A methionine on one helix of thymidylate kinase from Colwellia psychrerythraea marks the site considered here, along with a neighbouring leucine and the serines and alanine of a second helix. A 70-residue minibinder meets this surface with two helices and a loop. All structures and binding effects described here are predictions, and none has been measured.

Target sequence: MSTGKFIVIEGMEGAGKSSAIAVIESTLNKHGIEYINTREPGGTPLAESLRDMVKSVDHQEKLTVETELLLMYASRSQLLANKILPALAAGKWVIGDRHDLSSRAYQGGGRGFDETIMNTISDITLKGFRPDITLYLDIDPHIGLSRAKARGDLDRIELEKMEFFIRVHNKYRELAEQDDSIITVDAAQAMLKVHQDVEKAVIGFITNTDKG

Starting binder sequence: QDPNLSEEELNDLFWKVWDLAEEKAEASGEGDAGNSRYGYMALDFMAYAEENKDKYTKQEFIDMFERLLQ

The predicted pose of the binder on its target:
């Protein structure tokens, strides 16, 4: 039994990640591929507690950007060791709702942590582990944030100013251009077309994996 | 009057349908729509709506989906 594959979905708020995940799941089901879902931060009992600390609007004290960074990577460490790696070793695929690319974009691009810091904490946490494929849902932050606000339920990060989200968007695009395992999907399209592009990317990945 | 939905109207319908699916998934304790049967219902329904976009208005499609969630 070969190891499973790790598929990650990335994108800013309002990009349509939840419906894209459903399309990926439907595609894997049609191909008889067994999988689990994960989300970051979160996905194990301890990692979910860390998620709550990061996402909460804490009115008693301000969460420092260093604390945010460390909590994200602590959560990622727990999820990787206790859920992702065991599932892949058992031959199951893993669908990840965000992964290390999110921290590179949000903490790196958005908060301004330099690449040396980001590379160091990523190396300690991931030890060379990377997704097999990432689907990046690219959307203009003005469009994405407008959709997220219309739906409600903004967390602490989603309350940041537009300038923060512009930096996040720029970093996502920069990183996607540098890595052939990251497939960019234009999320400004009508969602039917977005879903068609997502399905094509997943089928293409499945077909290539079967050959190799 | 005219039930022939434009691409823009279908996209607006998608977001409404997806929001309803997410609300139902949360209320049922099944997580978000992406990990629930309600997300699959929404995707199937939107395939149906696109195929039948000349037969019903946007509001009629919304009403249909709300009934499916019952």
């Amino acid at each position: 039994m070969s190891t499973g594959k790790f598929i990650v979905i990335e994108g800013m708020e309002g990009a349509g990640k939840s419906s894209a995940i459903a399309v990926i799941e439907s595609t894997l089901n049609k191909h008889g591929i067994e999988y689990i879902n994960t989300r970051e931060p979160g996905g194990t009992p301890l990692a979910e507690s860390l998620r709550d600390m990061v996402k909460s609007v804490d009115h008693q004290e301000k969460l420092t950007v260093e604390t945010e960074l460390l909590l994200m990577y602590a959560s990622r460490s727990q999820l990787l060791a206790n859920k992702i790696l065991p599932a892949l070793a058992a031959g199951k695929w893993v669908i990840g709702d965000r992964h290390d690319l999110s921290s590179r974009a949000y903490q790196g691009g958005g908060r301004g942590f330099d690449e040396t810091i980001m590379n160091t904490i990523s190396d300690i946490t991931l030890k060379g582990f990377r997704p097999d494929i990432t689907l990046y849902l690219d959307i203009d932050p003005h469009i994405g944030l407008s959709r997220a606000k219309a739906r409600g339920d903004l967390d602490r990060i989603e309350l940041e100013k537009m300038e923060f989200f512009i930096r996040v968007h720029n970093k996502y695009r920069e990183l996607a251009e540098q890595d052939d395992s990251i497939i960019t999907v234009d999320a400004a399209q009508a969602m039917l077309k977005v879903h068609q592009d997502v399905e094509k990317a997943v089928i293409g990945f499945i077909t290539n994996t079967d050959k190799g | 009057q005219d039930p022939n939905l434009s691409e823009e109207e279908l996209n607006d319908l998608f977001w409404k349908v997806w929001d309803l699916a997410e609300e139902k998934a949360e209320a049922s304790g099944e997580g978000d729509a992406g990990n629930s049967r309600y997300g699959y219902m929404a995707l199937d329904f939107m395939a149906y709506a696109e195929e039948n976009k000349d037969k019903y208005t946007k509001q009629e499609f919304i009403d249909m989906f709300e009934r499916l969630l019952q």

Each step makes one substitution in the template, the best binder so far, and is judged against it.

## Step 1: Y40Q

Y40, on the binder's second helix, rests against target A22 and E25 and hydrogen bonds to target E25 and Y35. Does Y40Q enhance binding?

Yes, predicted binding improves greatly, and Y40Q enters the template. The glutamine hydrogen bonds to the backbone of target A22. Binder W18 also settles against A22, the backbone of binder G34 replaces W18 as a hydrogen bond partner of target S18, and binder E50 eases off target L192. A slimmer side chain may let the binder sit closer to the helix bearing A22.

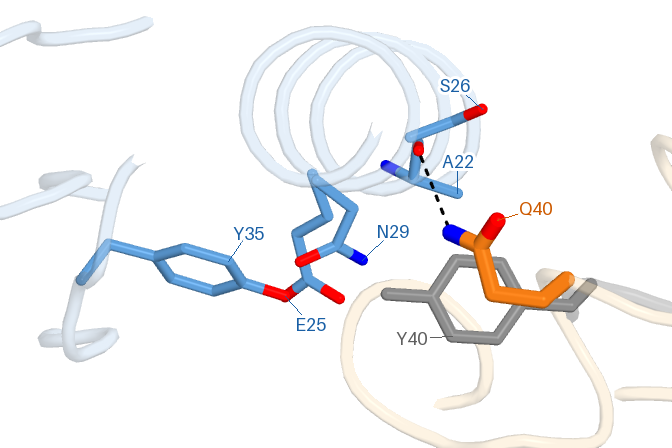
Y40Q, with the old side chain in gray, the new one in orange, and target A22, E25, S26, N29 and Y35 in blue. Dashes in these pictures mark polar contacts in a single prediction; the text goes by what most predictions agree on, which may be fewer bonds.

## Step 2: M46I

Further along the second helix, binder M46 lies against target L192. Does M46I strengthen binding?

No, modelled binding gets weaker, and M46 stays. Isoleucine still reaches L192, so the contacts do not explain the loss. Its shorter, branched chain may adapt to the surface less readily.

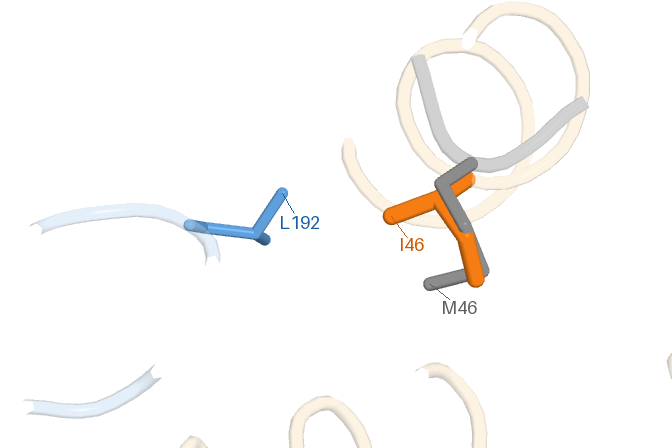
M46I beside target L192.

## Step 3: N11V

N11, on the binder's first helix, sits against target A190 and hydrogen bonds to the backbone of target M191. Consider N11V. Does it raise, lower or preserve binding?

It lowers predicted binding sharply, and the template keeps N11. The variant cannot be placed on the target with any certainty. Valine's side chain makes no hydrogen bonds, which suggests that the link to the target backbone helps position the binder.

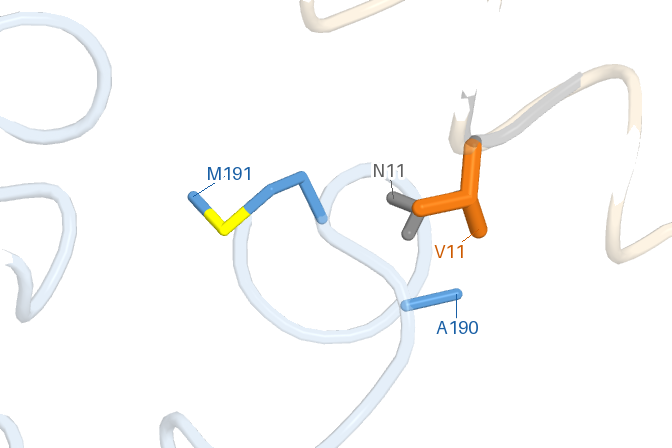
N11V laid onto the template's pose, near target A190 and M191.

## Step 4: E50Q

Binder E50, on the second helix, only grazes target L192. Does E50Q, which removes its charge, enhance binding?

No, computed binding is essentially unaltered, and E50 remains. The glutamine brushes target L192 and Q196, while binder D32 gains a hydrogen bond to target S18. Charge probably matters little at so marginal a contact.

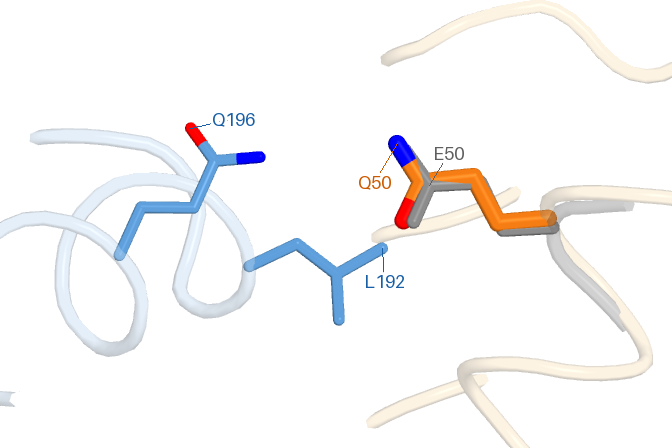
E50Q with target L192 and Q196.

## Step 5: M46Y

Binder M46 still leans on target L192. Does M46Y, which brings in an aromatic ring, strengthen binding?

No, binding is predicted to get much weaker, so the template is unchanged. Tyrosine contacts target M191 and L192 and hydrogen bonds to the L192 backbone. Binder W18 regains its bond to target S18, and binder E50 closes on L192. However, binder N11 loses its contact with target A190, and binder G34 its bond to S18. The rigid ring may win its own contacts by shifting the rest of the binder.

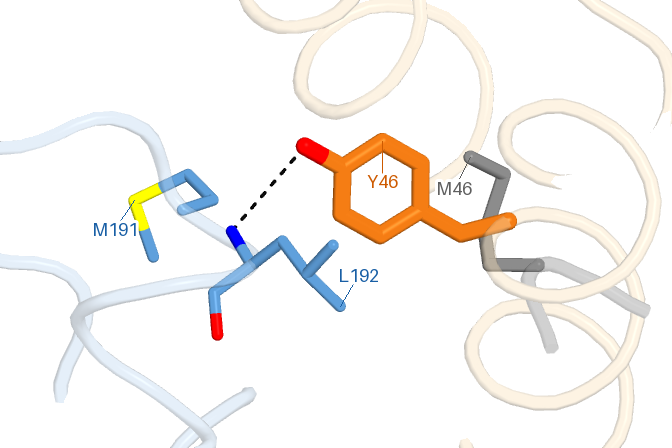
M46Y with target M191 and L192.

## Step 6: N11W

Binder N11 meets target A190 and the M191 backbone with a small amide side chain. Consider the much larger N11W. Does it raise, lower or preserve binding?

It lowers modelled binding severely, and N11 stays. As with valine, no reliable bound arrangement emerges. Tryptophan is probably too bulky for this spot, and it lacks the oxygen with which asparagine can accept a hydrogen bond.

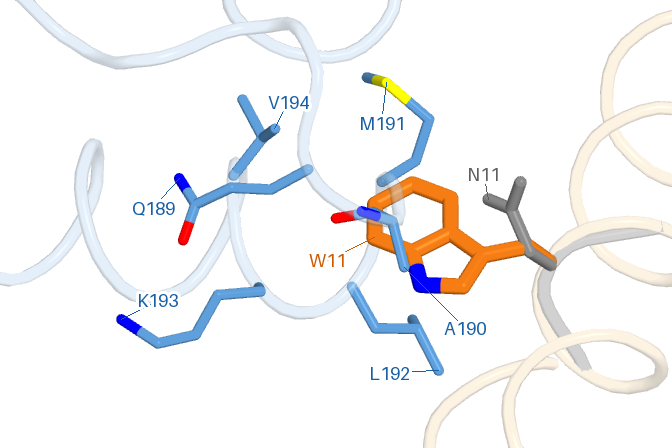
N11W laid onto the template's pose, beside target residues Q189 through V194.

## Step 7: N35S

In the binder's loop, N35 rests on N37 of a target strand. Does N35S enhance binding?

No, predicted binding hardly changes, and the template keeps N35. Serine makes only glancing contact with target E25 and N37. Since this looser fit costs so little, the asparagine seems to contribute little itself.

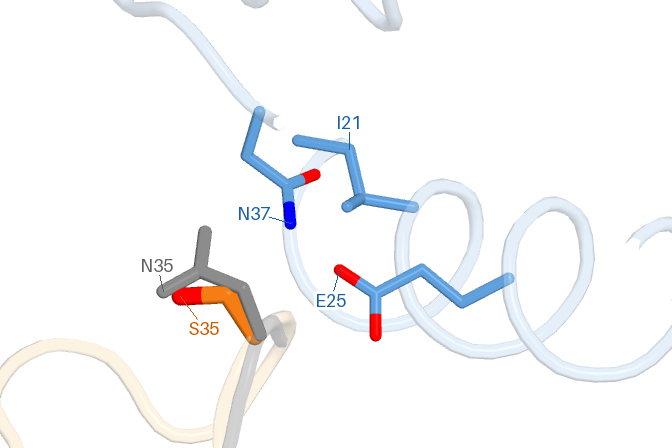
N35S near target I21, E25 and N37.

## Step 8: F14M

F14, on the binder's first helix, lies among target S19, M191 and H195. Does F14M strengthen binding?

Yes, it strengthens computed binding and is carried forward. The methionine contacts target M191 and L192. Binder Q40 now reaches target S26, binder M46 reaches M191, and binder W18 takes over from G34 in bonding to target S18. A flexible chain may fit this hydrophobic patch better than a flat ring, allowing the second helix to settle as well.

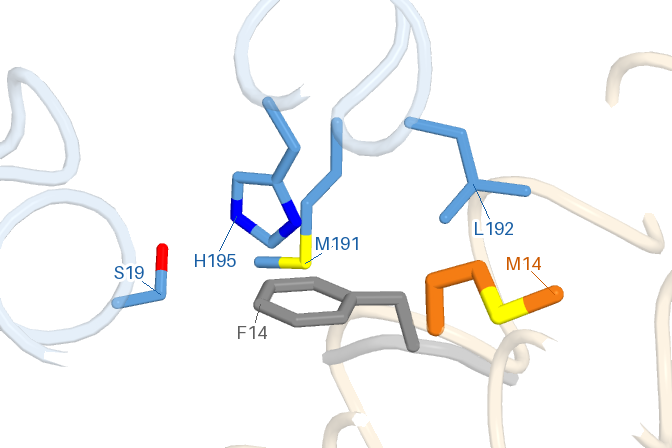
F14M among target S19, M191, L192 and H195.

## Step 9: M46Y alongside M14

With M14 in the template, binder M46 touches target M191, L192 and H195. Consider M46Y in this setting. Does it raise, lower or preserve binding?

It lowers predicted binding, and M46 is retained. Tyrosine keeps M191 and H195 but gives up L192, and binder Q40 parts from target S26. Taken with the earlier substitutions here, this suggests that the position suits a pliable, unbranched side chain.

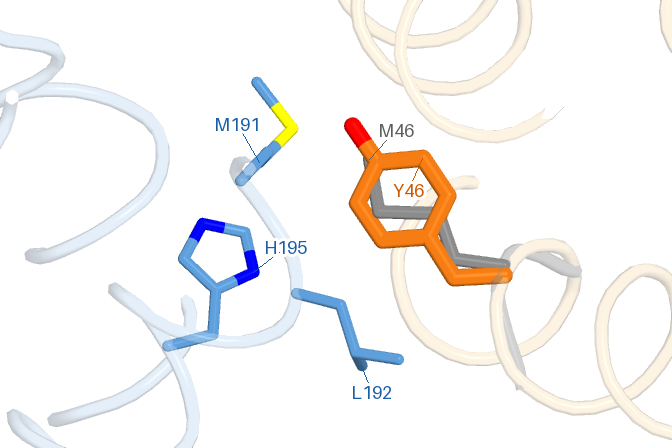
M46Y with target M191, L192 and H195.

## Step 10: L43M

L43, on the binder's second helix, covers target A22 and V23. Does L43M enhance binding?

No, it reduces modelled binding, so L43 stays. Methionine holds on to A22 but trades V23 for target H195. Binder Q40 loses both its bond to the A22 backbone and its contact with target S26, and binder M46 loses H195. Leucine's compact shape probably matches these small hydrophobic residues, whereas a longer chain disturbs its neighbours.

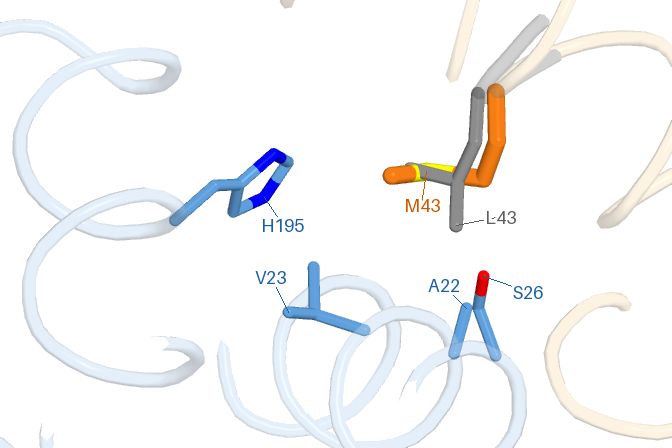
L43M with target A22, V23, S26 and H195.

## Step 11: W18F

W18, on the binder's first helix, hydrogen bonds to target S18 and spreads over S18, S19 and A22. Does W18F strengthen binding?

No, predicted binding stays about the same, and W18 remains. Phenylalanine lies against target S19, M191 and H195, while binder M46 loses its hold on M191, L192 and H195. In return, binder M14 reaches H195, binder W15 meets target G16, and binder D32 forms a salt bridge with target K83. These changes may cancel, and the tryptophan's hydrogen bond appears dispensable.

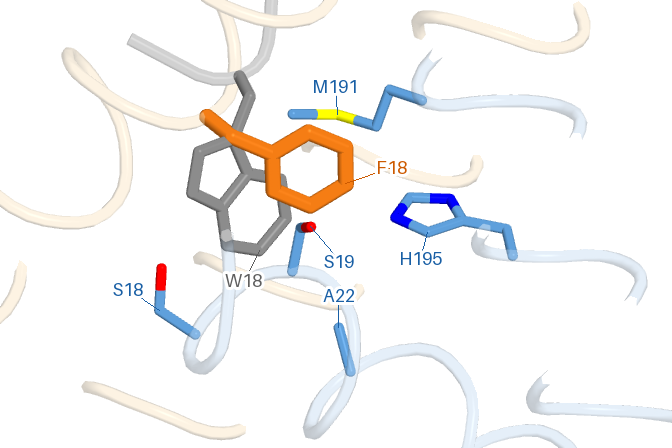
W18F with target S18, S19, A22, M191 and H195.

## Step 12: E50Q alongside M14

In the current template, binder E50 sits more fully against target L192. Consider E50Q here. Does it raise, lower or preserve binding?

It roughly preserves computed binding, and the template keeps E50. Glutamine makes the same contact with L192, though binder Q40 slips off target S26. The leucine probably meets the carbon chain that glutamate and glutamine share.

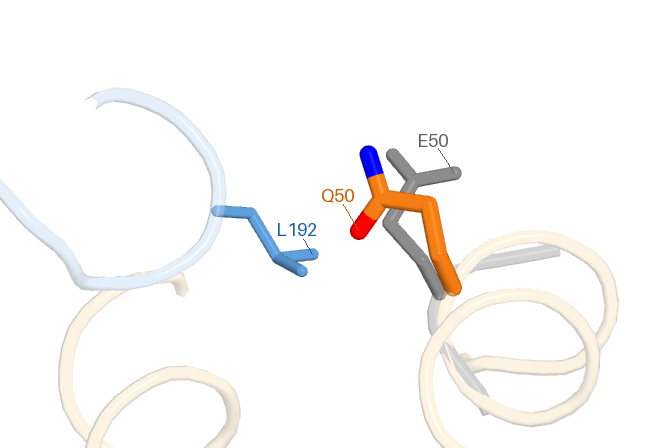
E50Q beside target L192.

## Step 13: N35T

Binder N35 now only skims target E25 and N37. Does N35T enhance binding?

Yes, it enhances predicted binding and joins the template. Threonine nestles against N37. Binder D32 and the G34 backbone hydrogen bond to target S18 in place of binder W18 and E22, and W18 extends to target M191. Because serine brings no gain, albeit in an earlier template, threonine's extra methyl group may be what fills the gap or steadies the loop.

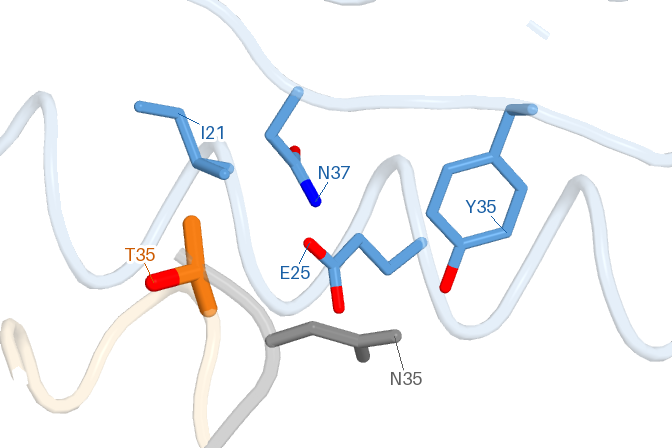
N35T near target I21, E25, Y35 and N37.

## Step 14: G34V

Next door in the loop, binder G34 bonds to target S18 through its backbone. Does G34V strengthen binding?

No, modelled binding stays about the same, and G34 is kept. Valine finds no lasting contact with the target. Binder D32 lets go of S18, and binder T35 of target N37. However, D32 also leaves the like-charged target D97, binder W18 and E22 bond to S18 again, and binder S36 bonds to target E25. The loop seems to have alternative arrangements of similar value.

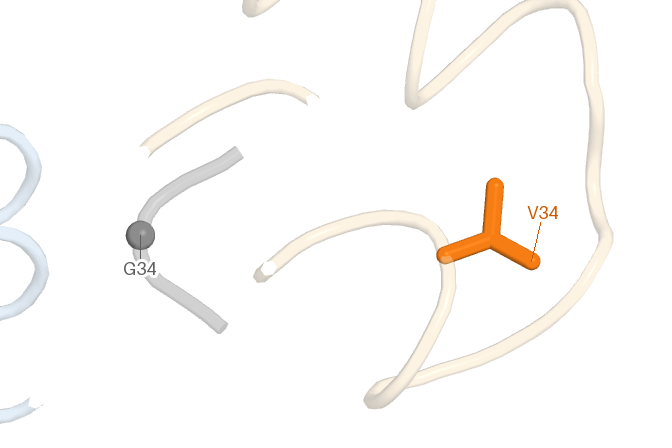
G34V, with the old binder laid onto the new pose and no target residue close enough to draw.

## Step 15: W18Q

Binder W18 now spans target S18, S19, A22 and M191. Consider W18Q. Does it raise, lower or preserve binding?

It lowers predicted binding greatly, and W18 stays. Glutamine still touches S18, S19 and M191 and adds hydrogen bonds to the backbone and side chain of S19, but it misses A22. Binder E22 displaces D32 and G34 at target S18, and binder W15 meets target G16. Since phenylalanine is tolerated, the likely loss is a broad aromatic surface, which polar contacts do not replace.

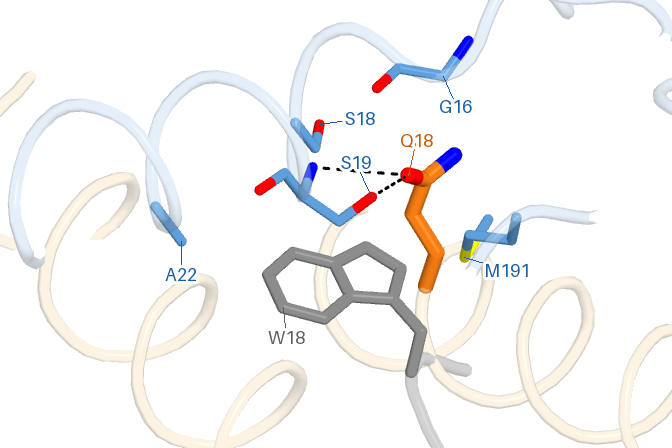
W18Q with target G16, S18, S19, A22 and M191.

## Step 16: N11D

Binder N11 continues to touch target A190 and bond to the M191 backbone. Does N11D enhance binding?

No, computed binding is about unaltered, and the template keeps N11. Aspartate reproduces both interactions. Unlike valine and tryptophan, it matches asparagine in size and offers an oxygen to accept a hydrogen bond, which is probably what this position requires.

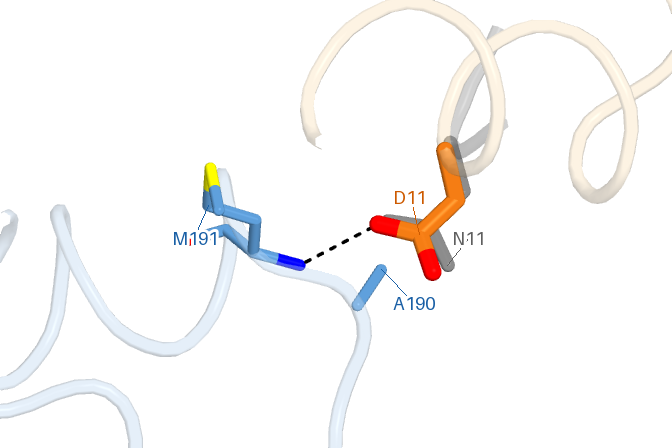
N11D with target A190 and M191.

## The resulting binder

The best design of the series carries F14M/N35T/Y40Q. It is predicted to bind far better than the start, and its interface is modelled with confidence.

Final binder sequence: QDPNLSEEELNDLMWKVWDLAEEKAEASGEGDAGTSRYGQMALDFMAYAEENKDKYTKQEFIDMFERLLQ

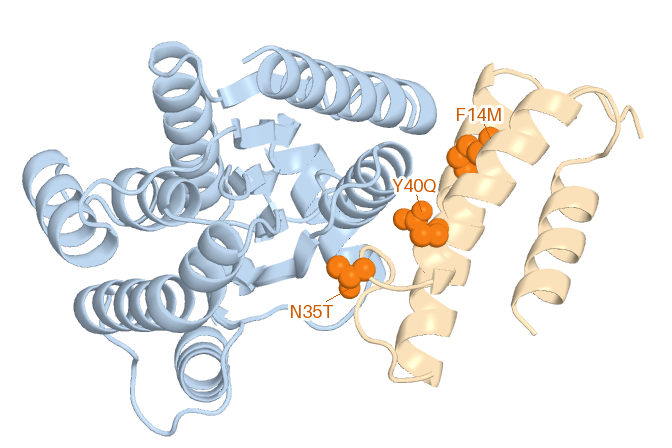
The whole final complex, with the target in pale blue, the binder in pale orange and the F14M/N35T/Y40Q side chains as orange spheres.

## What this target wants from a binder

The predictions favor flexible hydrophobic cover for target M191, L192 and H195, supplied by methionines at binder positions 14 and 46. Beside them, a short hydrogen bond acceptor at binder position 11, asparagine or aspartate, holds the M191 backbone. An aromatic ring at binder position 18 bridges target S19 and M191. Binder W15 also lies against target R147 and M191, though no step tests it.

Along the target helix bearing A22, the predictions favor glutamine at binder position 40 and leucine at 43, with threonine at 35 reaching from the loop to target N37. Binder positions 34 and 50 tolerate the substitutions tried.

The binder residues to avoid, on these predictions, are valine or tryptophan at 11, glutamine at 18, tyrosine at 40, methionine at 43, and isoleucine or tyrosine at 46. Several of these make hydrogen bonds or contacts of their own and still fare worse, so a side chain is best judged by how the whole interface fits around it.